Redesigning a minibinder against an ECF sigma factor

Our target is an RNA polymerase sigma-70 factor of the ECF subfamily, from Pseudarcicella hirudinis: MFRAYTDSELIALVKSNEVKAFDELYRRYFNKLYNHAYEKLHDRFMAQETVQDLFVEFWQKRHEIEISQSVPAYLFISIRNLAINQLKKQLAYQKHTEKFSLLKGDSTNETNEQIAINDLQESYHQALAHLPEKCREVFTLSRNGYSNVEIAEKLGISPKTVEQHITKALRIMRLLLKTHMNLLWLFLFVK

Our starting minibinder has 65 residues: FGGETPEEIQKLLEESIGKAPPLALTLYRLLLKNHKEISPELRERHFAFGRKYFPKEFEAWERRQ

Modelled complex:
């Protein structure tokens, strides 16, 4: 019945507690939101949980939402933020699992999130320091968005040599950051 | 709770279970996530509802507690 309705019409109906309008929005966007969350989380259960958490938040805030953008844009911003929060929780759990026997203060979630972010940044920088110098230069430029051709021009080497350095750098970084692989995706794909 | 009391949310959940499964799941998760902020009597009603209609969701939540 509501399949022909626009997203704006469905939002208005959700605000008036029309239960089937919520279901139509859920059907329209669940798979797209799931795929987006999965690209960041690489875990089916976490991706499904994240989409469901989005719809809980959407319901709770339905009367406060001013859609100045399209509904898809609102939903995709929301799923991105929730996926980031899920990764922060995973990092906090990983820290506790790997460093048992250390004194853990009775910290707030905000303190634990900041400690986890600092640990990721430190681990990343330590791994960078283990790269051969040329590999580190090429990898850093590639991460900042330069193409292989641009890097080759900038460093005075061939694009094939740039590719070889990137391949070697990725192999080394994956080995050094193996326990933070999900967090490496956060570092690479979320600004 | 988005302008409704927890009791109103539970009532809407129970009315939605056969009519609007996505909304019913959403409301169930809302109260489950906020279980410490609702009365013990409503909490037990909500848990019992979950054991009957959302057993996998309730079991997964229970393992995380």
């Amino acid at each position: 019945m509501f399949r022909a309705y626009t997203d704006s019409e469905l939002i208005a109906l959700v605000k008036s507690n029309e239960v089937k309008a919520f279901d139509e929005l859920y059907r329209r966007y669940f798979n797209k939101l799931y795929n987006h969350a999965y690209e960041k989380l690489h875990d089916r259960f976490m991706a499904q949980e994240t989409v469901q958490d989005l719809f809980v938040e959407f319901w709770q805030k339905r009367h406060e939402i001013e859609i100045s953008q399209s509904v898809p844009a609102y939903l995709f911003i929301s799923i991105r933020n929730l996926a980031i929060n899920q990764l922060k929780k995973q990092l906090a759990y990983q820290k506790h699992t790997e460093k048992f026997s250390l004194l853990k203060g009775d910290s707030t979630n905000e303190t634990n999130e900041q400690i986890a972010i600092n640990d990721l940044q430190e681990s990343y920088h330590q791994a960078l320091a283990h790269l051969p110098e040329k590999c580190r230069e090429v990898f850093t430029l590639s991460r900042n968005g330069y193409s292989n051709v641009e890097i080759a021009e900038k460093l005075g080497i061939s694009p094939k040599t740039v590719e070889q350095h990137i391949t070697k750098a990725l192999r080394i970084m994956r080995l050094l950051l193996k326990t933070h692989m999900n967090l490496l995706w956060l570092f690479l794909f979320v600004k | 709770f988005g302008g409704e009391t927890p009791e109103e949310i539970q009532k809407l959940l129970e009315e939605s279970i056969g009519k609007a499964p996505p909304l019913a799941l959403t409301l169930y998760r809302l109260l489950l996530k906020n279980h410490k902020e609702i009365s013990p009597e409503l909490r037990e009603r909500h848990f019992a509802f979950g054991r009957k209609y959302f057993p996998k969701e309730f079991e997964a939540w229970e393992r995380r507690q």

Let's begin with the site. The binder's second helix lays L23, T26, L27 and L30 across a hydrophobic patch formed by target V19, F22, V56 and W59. Around that patch, binder R29 makes salt bridges with target E49 and D53, and binder E4 pairs with target R62.

Every structure and outcome here is computed, and none has been confirmed by experiment. Each candidate is built on the best design so far, which we call the working design.

Candidate 1. Here is the binder carrying L25F and T26V, which is predicted to bind less well than the starting design. Binder F25 leans more fully on target Q52 and V26 adds target F55, but binder R29 loses its hydrogen bond to Q52. Added contact need not mean a better interface.

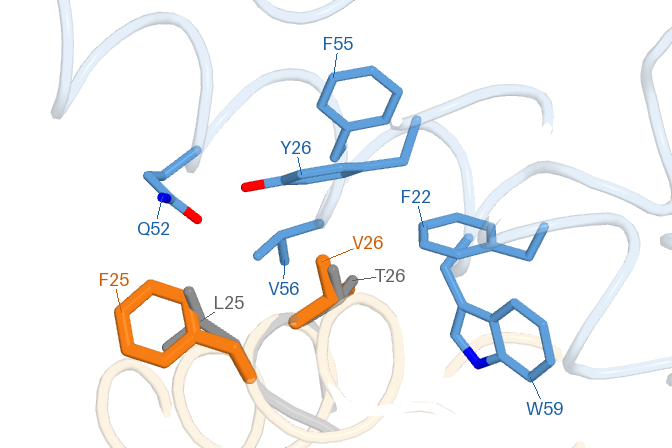
L25F and T26V near target F22, Q52, F55 and V56, with old side chains gray, new ones orange and target residues blue. Here and below, any dashes link polar atoms that lie close in one sampled model; the text follows the consensus of the predictions, so the two can differ.

Candidate 2. Introduce G2A, L27E and E57R, and you get a steep decline in predicted binding. The binder can no longer be placed reliably. Its L27 had rested against target W59, so a charge in that hydrophobic spot is a plausible cause, though the other changes may contribute.

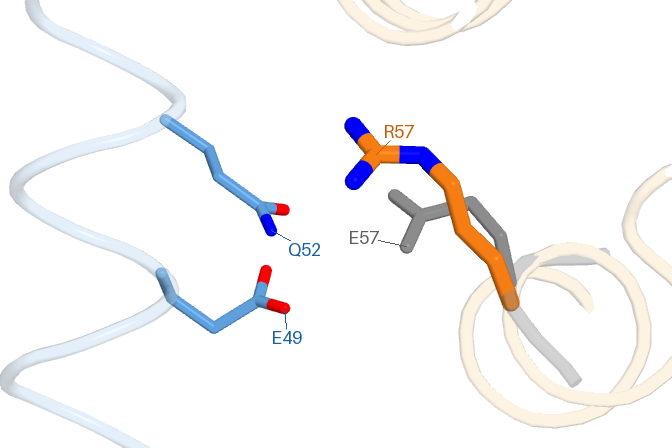
E57R, overlaid on the earlier pose, near target E49 and Q52.

Candidate 3. With T26V, L30I and A60R, predicted association is on par with the working design, which we keep. Binder V26 adds target F55 and W59, and R60 reaches target F45. Meanwhile position 30 lets go of target V56 and W59, and binder L23 and R29 lose hydrogen bonds. Gains and losses may cancel.

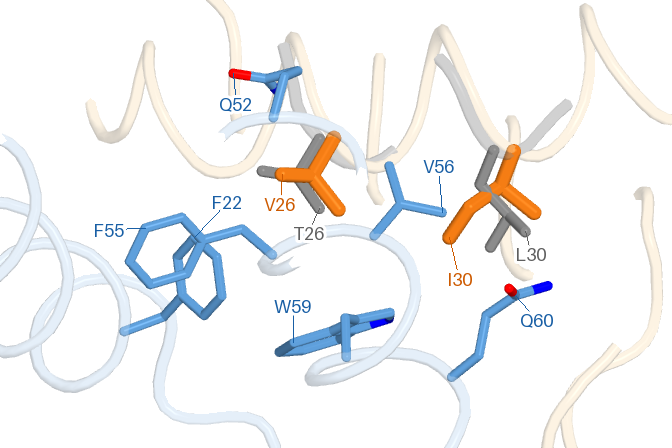
T26V and L30I near target F55, V56, W59 and Q60.

Candidate 4. Now take the binder carrying L30F, which falls far short of the working design in modelled binding. Leucine fitted against target V56, W59 and Q60; with phenylalanine, no convincing complex emerges. The rigid ring is probably too bulky for this space.

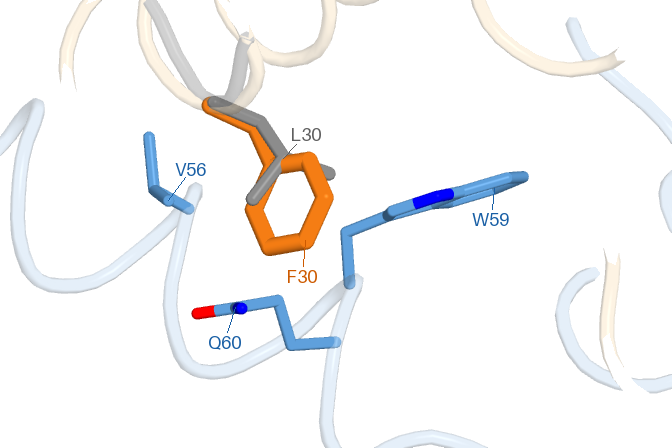
L30F, overlaid on the earlier pose, near target V56, W59 and Q60.

Candidate 5. Make L12F and T26V, and expected binding drops sharply. We have no trustworthy structure to inspect. T26V has appeared before without such damage, so suspicion falls on binder position 12, where leucine only grazed target V19 and W59.

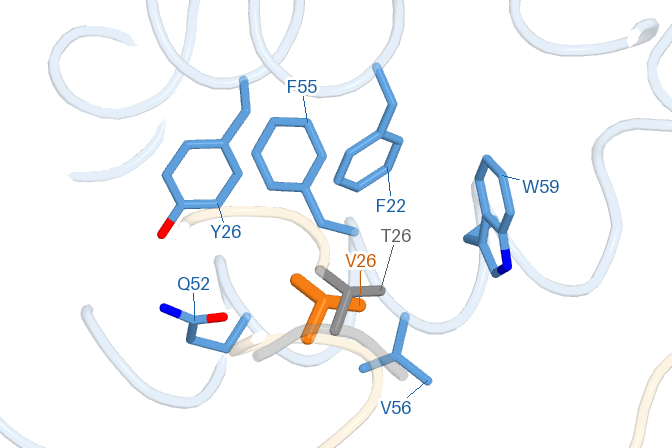
T26V near target F22, F55 and V56.

Candidate 6. For the binder carrying L12V, K19H and T26I, computed association is strongly disfavored relative to the working design. Its placement becomes uncertain. Of the replaced residues, only T26 sat firmly on the target, against F22 and V56. Isoleucine might crowd that spot, but we cannot separate the changes.

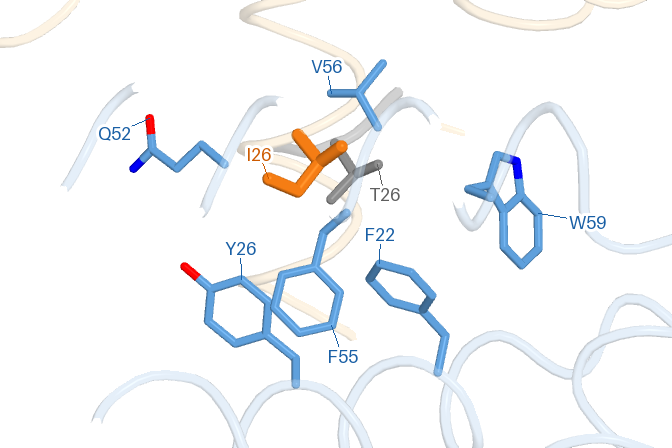
T26I near target F22, F55 and V56.

Candidate 7. Here is the binder carrying S16N, P22F and T26V, which outperforms the working design in predicted binding. Binder N16 settles on target V19, which serine only brushed. The binder's new F22 keeps target D23 and Y26, adds R27, and makes a backbone hydrogen bond to D23. Binder V26 adds target F55, although R29 loses its hydrogen bond to target Q52. Broader packing may explain the gain, and all three changes carry forward.

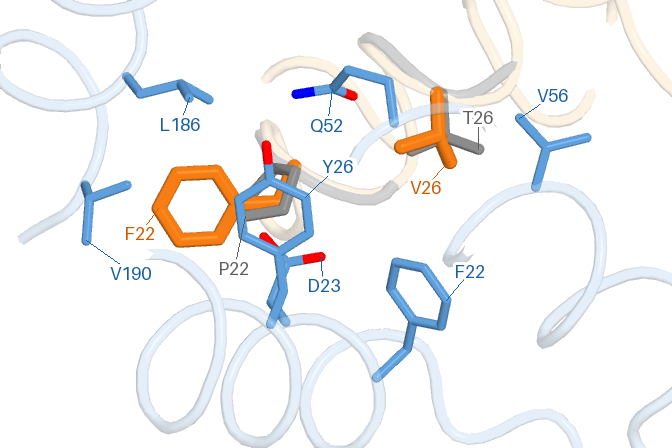
T26V and P22F near target F22, D23, Y26 and V56, with the old binder overlaid on the new pose.

Candidate 8. Introduce G2H, G18I and A20Y, and you get a large loss of predicted binding. No dependable arrangement is found. Binder A20 had been tucked against target V19, where tyrosine may not fit, and replacing the glycines could also strain the backbone.

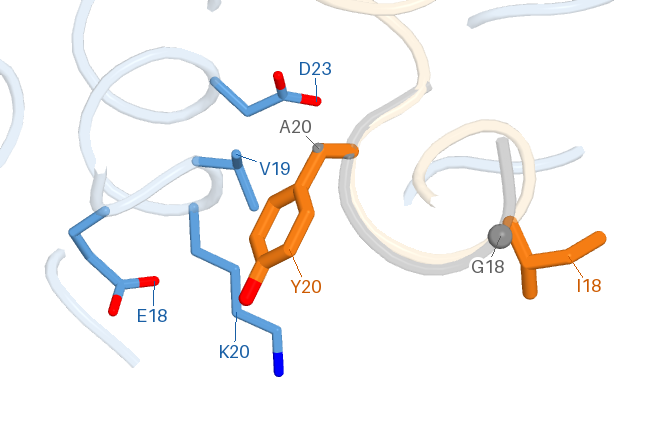
A20Y and G18I, overlaid on the earlier pose, near target V19, K20 and D23.

Candidate 9. With G2P, F22K and L30I, modelled association is level with the working design, so nothing is adopted. Binder P2 moves onto target Q60, K22 gives up target R27, and I30 keeps leucine's partners. It looks like an even trade.

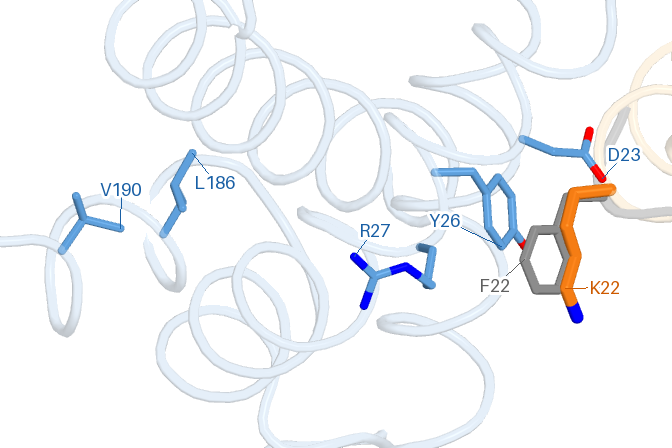
F22K near target D23, Y26 and R27.

Candidate 10. Next is the binder carrying L30M and E57Y, which is predicted to bind better than the working design. The binder shifts, yet M30 touches the same target V56 and Q60, Y57 finds no steady partner, and binder F22 loses target R27. These contacts don't explain the gain, though flexible methionine may fit more comfortably. We keep both changes.

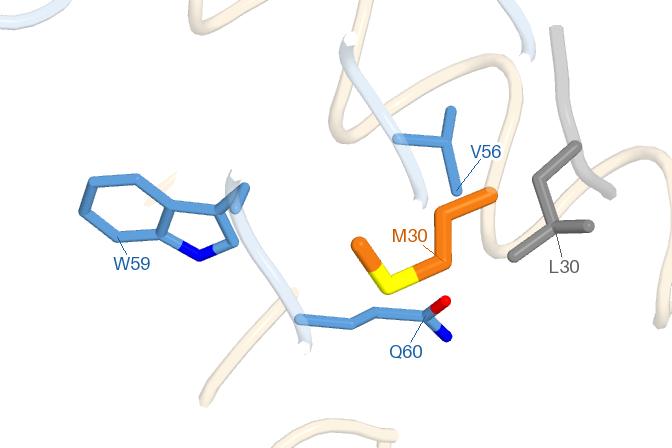
L30M near target V56, W59 and Q60.

Candidate 11. Add L25F, and you get no real shift in expected binding. Either side chain rests on target Q52. As the binder moves, its F1 gains a backbone hydrogen bond to target Q60 and its K33 pairs with target E49, but M30 leaves Q60. Leucine stays.

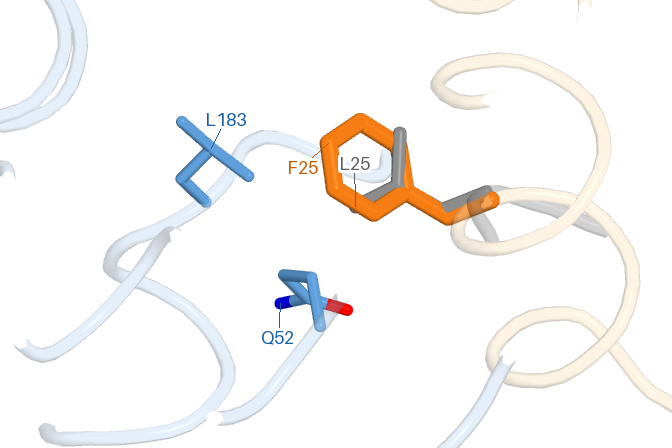
L25F near target Q52 and L183, with the old binder overlaid on the new pose.

Candidate 12. For the binder carrying Q10M and M30I, predicted association is disfavored relative to the working design. Position 10 has no steady target contact either way. Binder I30 still meets target V56 and Q60, but the pose moves, costing V26 its packing against target Y26 and R29 its packing against target E49. Branched isoleucine may suit this spot less well than methionine.

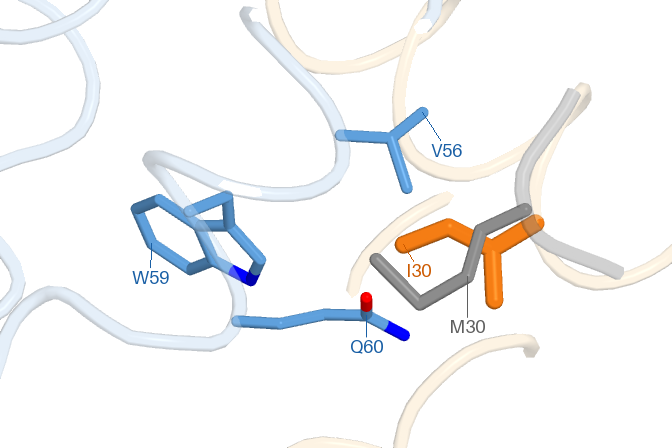
M30I near target V56, W59 and Q60.

Candidate 13. Consider the binder carrying E4K and L23F, which badly underperforms the working design in computed binding. Binder K4 loses the salt bridge to target R62, as we would expect from reversing the charge. F23 keeps leucine's partners, but the binder shifts and its N16 leaves target V19. Charge, bulk or both could be responsible.

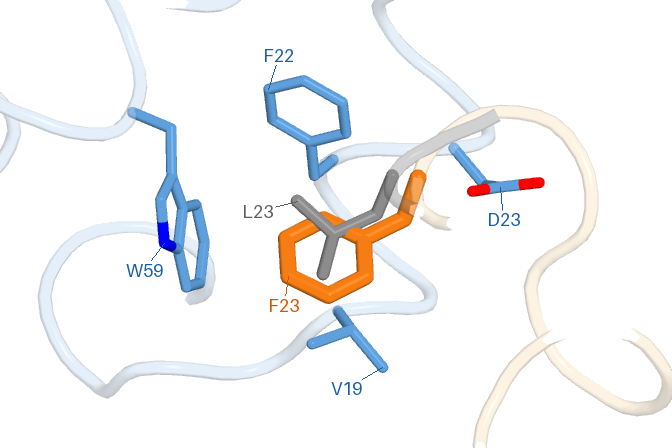
L23F near target V19, F22, D23 and W59.

Candidate 14. Introduce A60R, and you get an improvement in predicted binding. Alanine had no steady contact, whereas the long arginine reaches from the binder's fourth helix to lie against target F45. The pose adjusts, and binder Y57 gains a hydrogen bond to target Q52. This change stands alone, so it earns the credit, probably by extending the interface. It joins the working design.

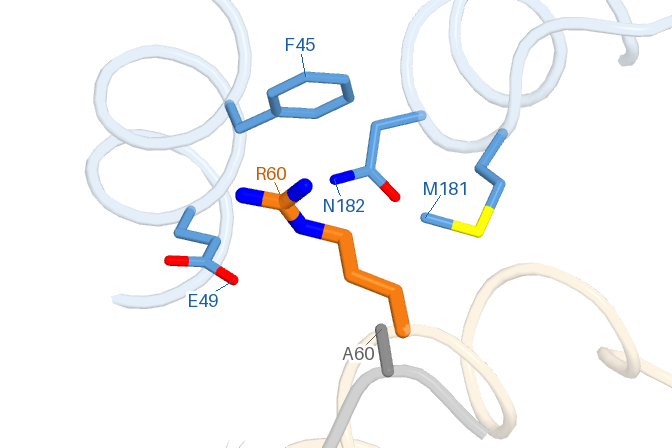
A60R near target F45, E49, M181 and N182.

Candidate 15. With R29K, modelled association is heavily disfavored relative to the working design. Arginine bridged both target E49 and D53; lysine keeps E49 and hydrogen-bonds to target Q52, but loses D53. The binder moves, and its L27, Y57 and R64 lose their links to target W59, Q52 and E49, respectively. Arginine's broad, forked tip seems to matter beyond its charge.

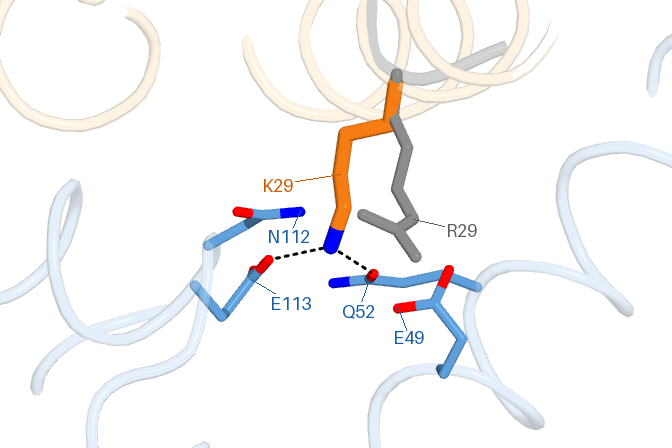
R29K near target E49 and Q52, with the old binder overlaid on the new pose.

Candidate 16. Here is the binder carrying G2P, F22K and L25F, which trails the working design in predicted binding. Binder P2 merely skims target Q60, F25 gains packing on target Q52, and K22 loses target R27. The shifted pose brings some new contacts, but separates binder M30, Y57 and R60 from target Q60, Q52 and F45. Changes tolerated earlier can evidently carry a cost in another combination.

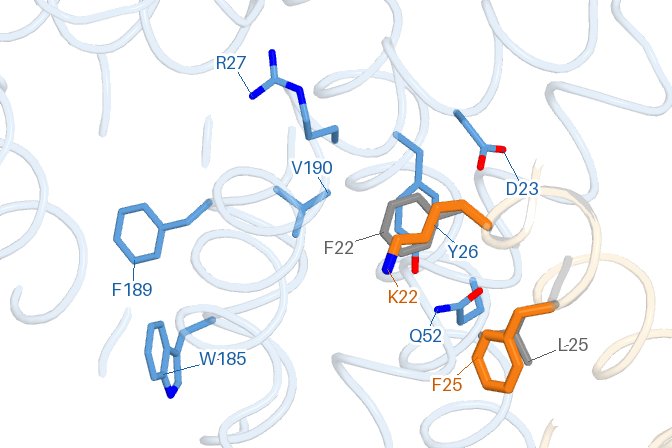
F22K and L25F near target D23, Y26, R27 and Q52.

The best design overall is candidate 14, which carries S16N, P22F, T26V, L30M, E57Y and A60R. Its interface is modelled with confidence, and it is predicted to bind far better than the start.

Its sequence is: FGGETPEEIQKLLEENIGKAPFLALVLYRMLLKNHKEISPELRERHFAFGRKYFPKYFERWERRQ

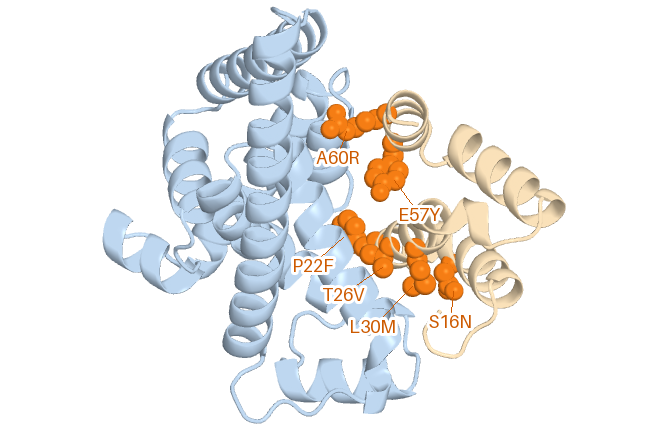
The whole final complex, with the target pale blue, the binder pale orange and side chains that differ from the start as orange spheres.

So what does this target want? The predictions favor a hydrophobic face on the binder's second helix, with L23, V26, L27 and a flexible M30 covering target V19, F22, F55, V56 and W59. Beside these, the best design sets an aromatic ring at binder position 22 against target Y26 and R27, and N16 and a small A20 against target V19, though none of those three is tested alone.

The clearest preferences are for arginine at binder position 29, bridging target E49 and D53, and at position 60, reaching target F45. Keeping binder E4 acidic opposite target R62 also looks prudent. The predictions argue against lysine at binder position 29 and phenylalanine at 30. Less certainly, because those changes come in groups, they discourage a charge at 27 and large rings at 12, 20 and 23.